# Designing a nanobody against a Clostridium DUF3343 domain-containing protein

Target sequence: MAYYNNDNKEYIVVFQSYNGAIYLYNKLLRERCKAEIISTPCRISAGCTQSIKFKCEYMDIVQKNLKLYNIPIKGIYEIVKSNKRFNYVKIM

Starting nanobody, numbered sequentially along the chain: QVQLQESGGGLVQAGGSLRLSCAASGSIVNINLMDWDRQAPGKQRELVATILQDNYILYADSVKGRFTISRDNAKNTVYLQMNSLKPEDTAVYYCNAFKMESRSNILYYWGQGTQVTVSS

Predicted starting complex, target first:
């Protein structure tokens, strides 16, 4: 069977600080990367922080900017739908 | 609304120094980050330096060790000290400010630019 590669997977990058999130978001907008700033899900972080949600196609751009500017993060999580609920799986 | 005005550009010989200023018409304490960009003729605009609200500072590799960004909140001014200037630093230098008031309200402010010309 030809595999249907439907990796419309979504990710969130979780930051150690609000300013880190703002910084990455600003740089992603400058590169016209489609990304959404969101409140970090409480299941991931004890503190209320900001995260950036993005689709798989932007992963390389996100990681490039994180590395280029040495932005501290708590991690990158995959958003996984299971039984009509969202779960978050840390992948970095 | 905040308006940005750059100054301090000019003609300088290679190896020389210039200090650029970016004066804001209002308080910059609540601006999330401020950038210096530059654009040489026929080239794409490139990021030179960033200063975040918490004074975290980032530089492009091409200027690291030669340029210094700083901020004076009392004067509502951001500076770019440029030392050891090279002809390839010749460009129009722009000051930019970024403020996110909410997830749906993002404000950008741009200055008019100031010309820096470095002769050999």
């Amino acid at each position: 069977m030809a595999y249907y590669n439907n990796d419309n997977k979504e990710y969130i990058v979780v930051f150690q600080s609000y300013n880190g999130a703002i910084y990455l978001y600003n740089k992603l907008l400058r590169e016209r990367c489609k990304a959404e700033i969101i409140s970090t899900p409480c299941r991931i972080s004890a503190g209320c922080t900001q995260s950036i949600k993005f689709k798989c196609e932007y992963m390389d751009i996100v990681q490039k900017n994180l590395k280029l500017y040495n932005i501290p993060i708590k991690g990158i999580y995959e958003i996984v739908k299971s039984n009509k609920r969202f779960n978050y799986v840390k992948i970095m | 609304q905040v308006q940005l005005q750059e100054s301090g550009g000019g003609l300088v010989q290679a190896g020389g120094s210039l200090r650029l200023s970016c004066a804001a018409s209002g308080s910059i304490v609540n601006i999330n980050l401020m950038d210096w960009d530059r654009q040489a003729p026929g080239k794409q605009r490139e990021l030179v330096a960033t200063i975040l609200q918490d004074n975290y500072i980032l530089y492009a590799d091409s200027v690291k060790g030669r340029f210094t960004i700083s901020r004076d909140n009392a004067k509502n001014t951001v500076y770019l000290q440029m030392n050891s200037l090279k002809p390839e630093d010749t460009a129009v230098y722009y000051c930019n400010a970024f403020k996110m008031e909410s997830r749906s309200n993002i404000l950008y402010y741009w200055g008019q630019g100031t010309q820096v010309t470095v002769s050999s």

All structures and binding changes here are computational predictions, unconfirmed by measurement.

## Step 1: N32V, T50F, R103W

Q: How does the starting binder fare with these three hydrophobic replacements?

A: Predicted binding is greatly reduced, so the start remains the running best. Originally, binder Asn32 touches target Ile22, Thr50 meets target Tyr23, and Arg103 lies along target Ile37 and Ile38, hydrogen-bonding to Ser39. The variant cannot be placed reliably, leaving the cause unclear.

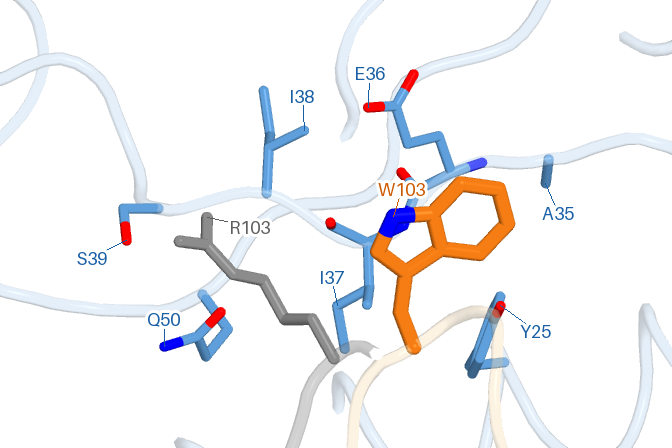
R103W overlaid on the earlier pose near target Glu36, Ile37, Ile38 and Ser39, with the old side chain gray, the new orange and target residues blue. Dashes in these pictures mark polar contacts in a single prediction; only those that persist from model to model count as bonds in the text.

## Step 2: L52F, M100L, I106G

Q: What comes of these replacements in CDR2 and CDR3?

A: The variant outperforms the start in silico and becomes the running best. Binder Phe52 keeps leucine's contacts with target Asn19 and Tyr23, perhaps helped by its broader aromatic face. Leu100 retains target Tyr25 and Ile37 but leaves Ile22, while Gly106 only grazes target Leu29. Binder Phe98 and the Arg103 backbone newly engage Tyr25, although Arg103 loses its bond to Ser39. No single replacement can be credited.

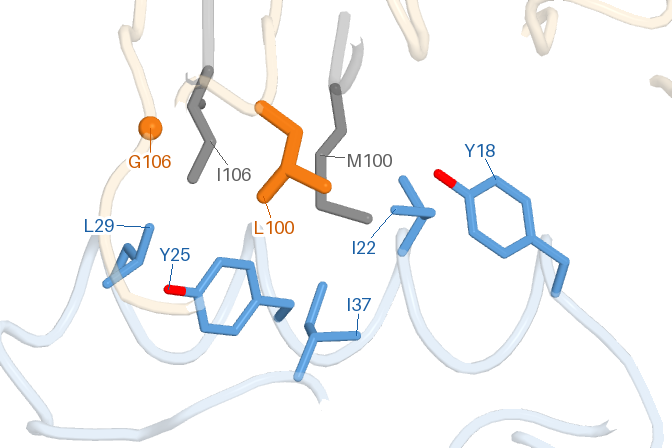
M100L and I106G with target Ile22, Tyr25, Leu29 and Ile37.

## Step 3: L33T, F52Y, D54Q

Q: What follows from these changes in CDR1 and CDR2?

A: The variant is predicted to bind far worse and is dropped. In the running best, binder Leu33 rests against target Ile22, Tyr23 and Asn26, Phe52 covers Asn19 and Tyr23, and Asp54 hydrogen-bonds to Asn19. Added polarity around Tyr23 may be costly, but no dependable pose emerges to show this.

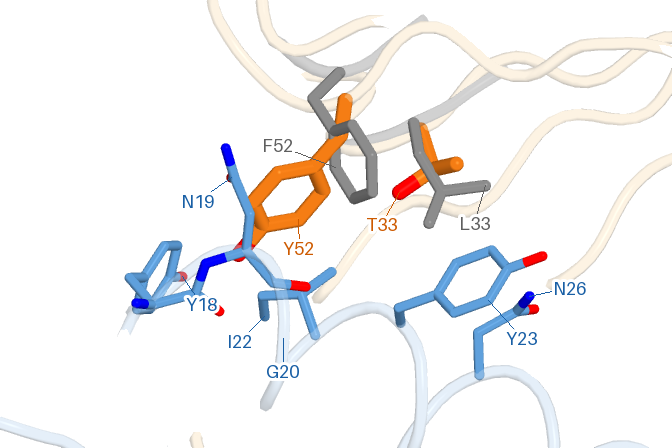
L33T and F52Y overlaid on the earlier pose beside target Asn19, Ile22, Tyr23 and Asn26.

## Step 4: S102A

Q: What does removing this CDR3 hydroxyl do?

A: Predicted binding is essentially unchanged, and the running best keeps Ser102. Either side chain only brushes target Tyr25, so the hydroxyl probably contributes little.

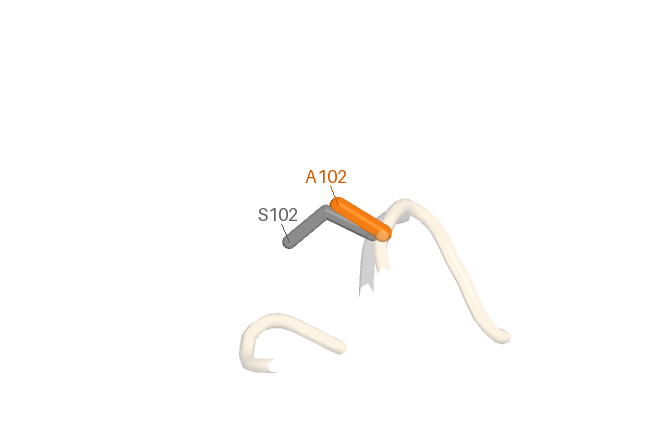
S102A, with no target residue close enough to draw.

## Step 5: R103S, S104R

Q: What happens when the arginine moves one place along CDR3?

A: Predicted binding is improved, and both replacements join the running best. Binder Ser103 gives up arginine's packing against target Ile37, keeps their backbone-to-backbone hydrogen bond, and gains a hydrogen bond to target Glu36. Arg104 preserves the backbone bond to target Tyr25 and adds packing and a salt bridge with Glu36. Pairing opposite charges plausibly helps, though neither replacement is tested alone.

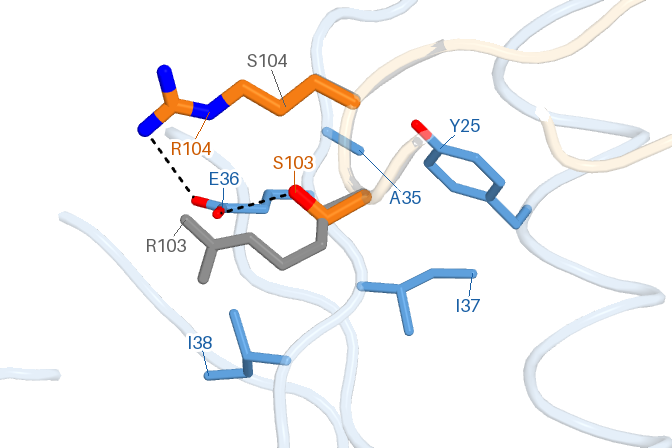
R103S and S104R with target Tyr25, Glu36 and Ile37.

## Step 6: F52H, L100A

Q: How do histidine in CDR2 and alanine in CDR3 perform?

A: They are predicted to be very harmful together and are discarded. Binder Phe52 had covered target Asn19 and Tyr23, and Leu100 target Tyr25 and Ile37. Both replacements remove hydrophobic surface, a possible explanation, but the variant's position is too uncertain to tell.

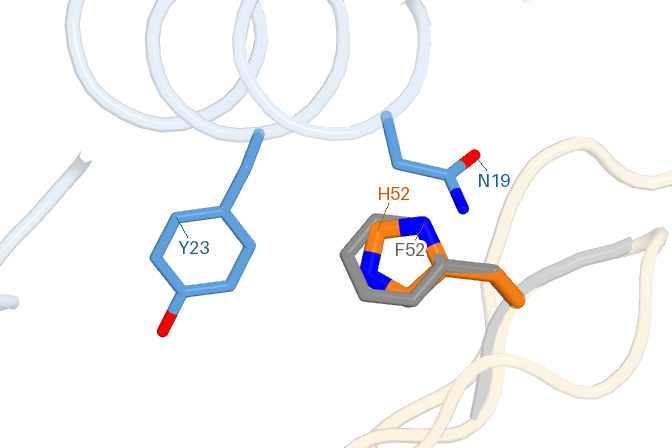
F52H overlaid on the earlier pose beside target Asn19 and Tyr23.

## Step 7: D35N, R104Y

Q: What is the effect of neutralizing these two residues?

A: The variant underperforms badly in silico, so the running best stands. Binder Asp35 forms a salt bridge with target Arg30, whereas Asn35 makes no lasting contact. Tyr104 still touches target Glu36 and hydrogen-bonds to it, but cannot pair with its charge. The lost salt bridges are the likely cause, in unknown shares.

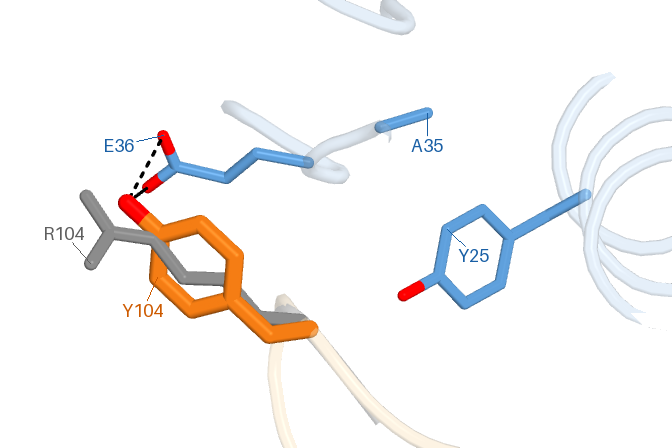
R104Y with target Tyr25, Ala35 and Glu36.

## Step 8: N105S

Q: How does a shorter polar residue do here in CDR3?

A: It is predicted to be harmless but no real gain, so Asn105 stays. Both binder residues hydrogen-bond to target Tyr25 through the backbone, which may explain why the swap matters little.

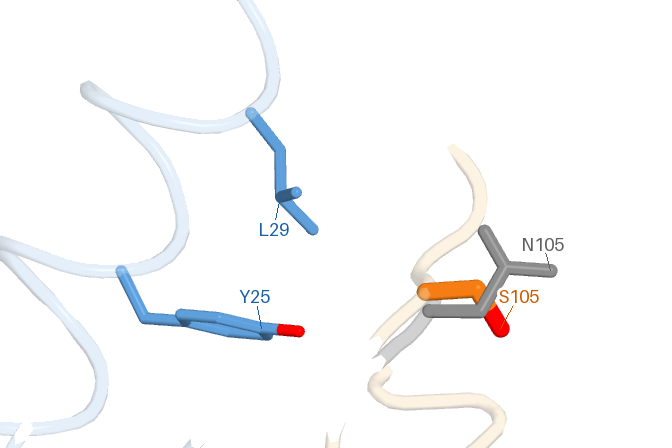
N105S with target Tyr25 and Leu29.

## Step 9: D54G, Y108S

Q: What results from shrinking these CDR2 and CDR3 side chains?

A: Predicted binding is reduced, and neither replacement is kept. Binder Gly54 loses aspartate's hydrogen bond to target Asn19. Ser108 gives up tyrosine's contact with target Arg30 and merely skims Asn26. Binder Trp110 now reaches Arg30, but apparently does not compensate.

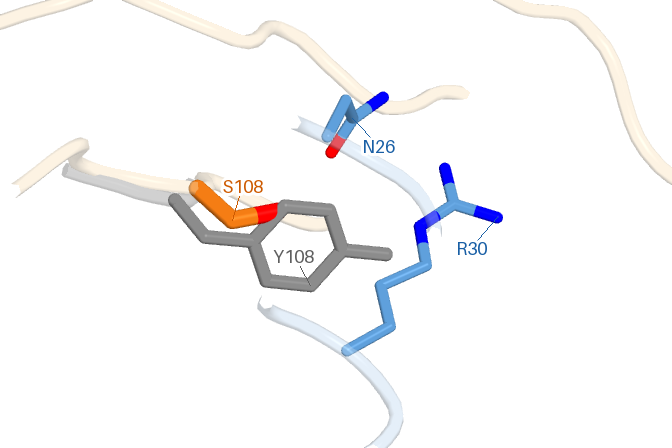
Y108S with target Asn26 and Arg30.

## Step 10: Y108L

Q: What about leucine at this CDR3 position?

A: It is predicted to be helpful and enters the running best. Binder Tyr108 leans on target Arg30, while Leu108 also reaches target Leu29, and framework Trp110 gains contact with Arg30. A branched nonpolar side chain seems to suit Leu29 and the hydrocarbon stem of Arg30, even though binder Ser103 loses its backbone bond to target Tyr25.

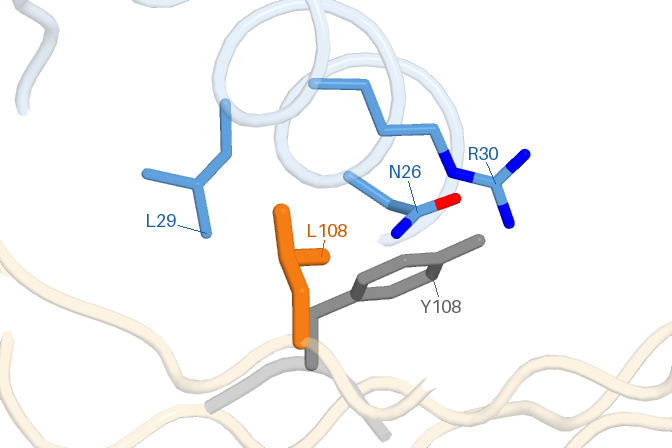
Y108L with target Asn26, Leu29 and Arg30.

## Step 11: F52P, Y56S, L58F

Q: How does the binder respond to three replacements in CDR2?

A: It is predicted to bind much worse, and the running best is retained. Binder Pro52 loses phenylalanine's contacts with target Asn19 and Tyr23, and Ser56 loses tyrosine's faint touch on Asn19. Where Leu58 sat against Tyr23, Phe58 only grazes it and target Tyr69. Uncovering Tyr23 probably contributes, and proline may also distort the loop.

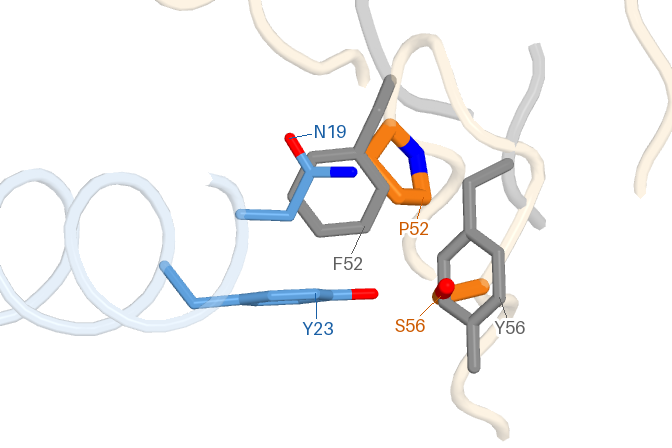
F52P and Y56S with target Asn19 and Tyr23.

## Step 12: F52R, N105L

Q: What do arginine in CDR2 and leucine in CDR3 bring?

A: The pair underperforms in silico and is set aside. Binder Arg52 keeps target Tyr23 and hydrogen-bonds to the backbone of target Tyr69, but leaves Asn19. Leu105 loses the backbone bond to target Tyr25. Binder Asp54 and Ser103 also lose their bonds to target Asn19 and Ile37, suggesting a shifted fit that the new contacts do not repay.

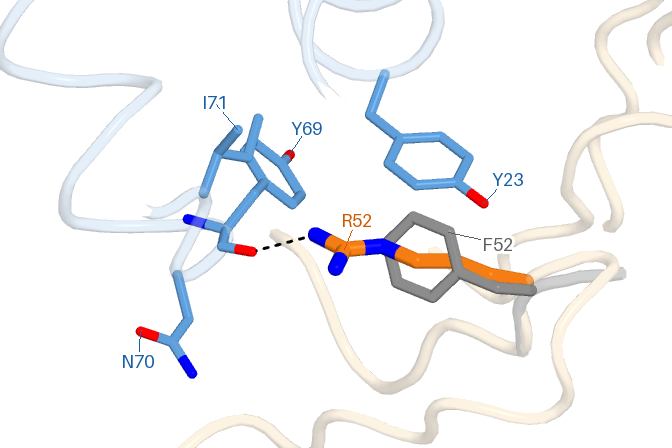
F52R with target Tyr23, Tyr69 and Asn70, the old binder overlaid on the new pose.

## Step 13: L33G, D54E

Q: What if one side chain is removed and another lengthened?

A: Predicted binding is sharply reduced, so both are rejected. Binder Gly33 has no side chain to replace leucine's contacts with target Tyr23 and Asn26. Glu54 keeps aspartate's charge but not its hydrogen bond to target Asn19. Binder Tyr56 picks up target Tyr23, Tyr69 and Asn70, seemingly too little to offset these losses.

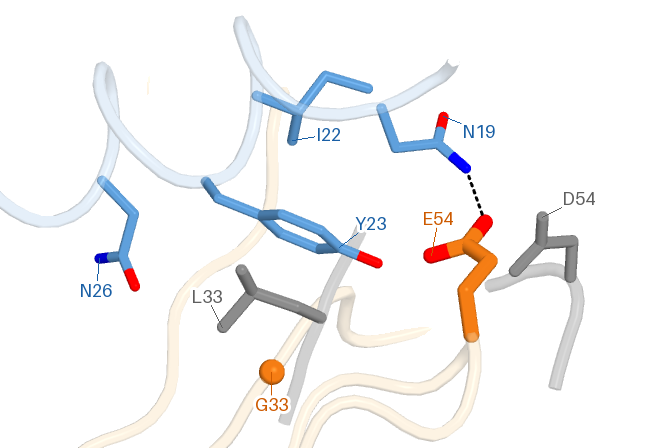
L33G and D54E with target Asn19, Ile22, Tyr23 and Asn26.

## Step 14: D35Y, N96Q, S103V

Q: How do these larger residues fare in CDR1 and CDR3?

A: Together they are predicted to be harmful, and the running best holds. Binder Tyr35 trades aspartate's salt bridges with target Lys27 and Arg30 for contact with Asn26 and Arg30, including a hydrogen bond to the latter. Gln96 turns a faint touch on Arg30 into a hydrogen bond, and Val103 adds packing against target Glu36 and Ile37. The lost charge pairing may outweigh these gains.

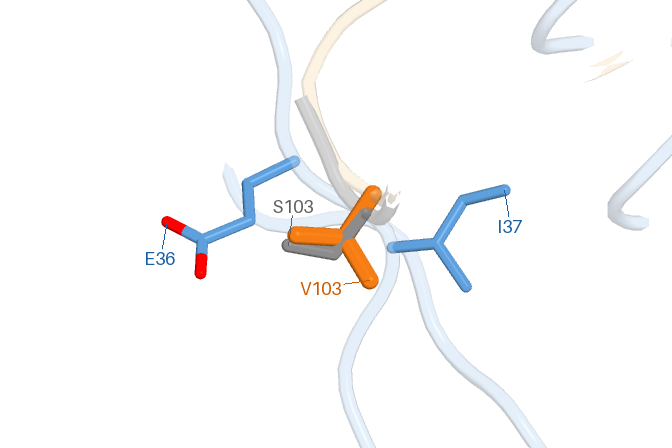
S103V with target Glu36 and Ile37.

## Step 15: L33S

Q: What does serine do at this CDR1 position?

A: The variant is predicted to bind worse, so Leu33 stays. Binder Leu33 nestles against target Tyr23 and Asn26, whereas Ser33 only brushes Ile22 and Asn26. This lone replacement suggests that the site needs nonpolar bulk, consistent with the threonine and glycine variants.

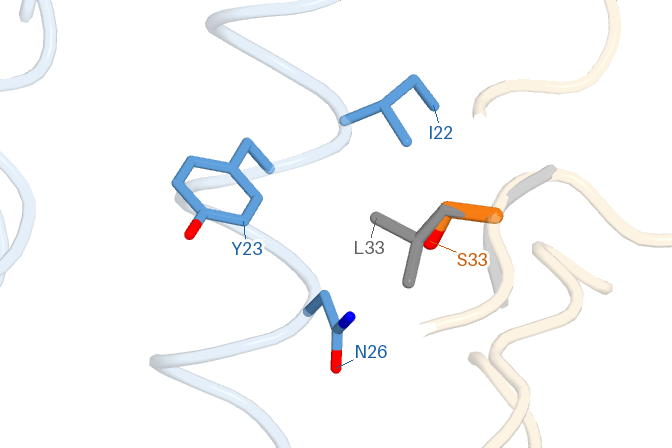
L33S with target Ile22, Tyr23 and Asn26.

## Step 16: L33H, F52Q, N105L

Q: What comes of one replacement in each CDR?

A: The variant falls far behind in silico and is not adopted. Binder Leu33 and Phe52 had both met target Tyr23, and the Asn105 backbone had bonded to target Tyr25. More polar neighbors may suit Tyr23 poorly, but without a trustworthy pose this remains conjecture.

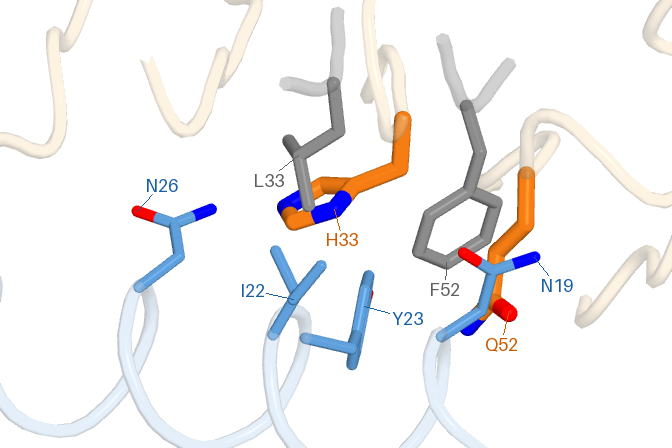
L33H and F52Q overlaid on the earlier pose beside target Asn19, Ile22, Tyr23 and Asn26.

## The final design

The overall best, from step 10, carries L52F, M100L, R103S, S104R, I106G and Y108L. It is predicted to bind far better than the start, with a confidently modelled interface.

Final sequence: QVQLQESGGGLVQAGGSLRLSCAASGSIVNINLMDWDRQAPGKQRELVATIFQDNYILYADSVKGRFTISRDNAKNTVYLQMNSLKPEDTAVYYCNAFKLESSRNGLLYWGQGTQVTVSS

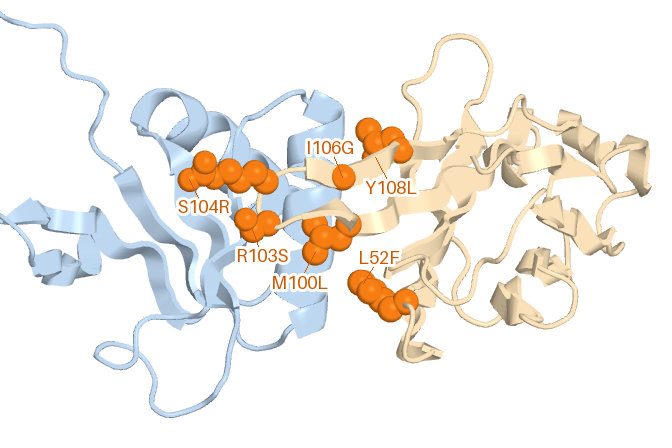
The final complex, with the target pale blue, the binder pale orange and side chains changed from the start as orange spheres.

## What this target wants

The predictions favor nonpolar side chains along the target's helical face. Binder Leu33, Phe52 and Leu58, with Thr50, surround target Tyr23. Binder Phe98 and Leu100 meet target Tyr25, and Leu108 meets target Leu29 and Arg30. Only Leu33 and Leu108 are supported by single replacements.

They also favor complementary charges: binder Asp35 and Asp37 facing target Arg30, with Asp35 also reaching Lys27, and binder Arg104 facing target Glu36. Binder Asp54 hydrogen-bonds to target Asn19, while the CDR3 backbone at positions 103 to 105 holds target Ile37 and Tyr25.

The predictions argue against small or polar residues at binder position 33. Less directly, they discourage polar residues or proline at 52, shrinking 100, replacing Asp54, and removing the charge at 35 or 104.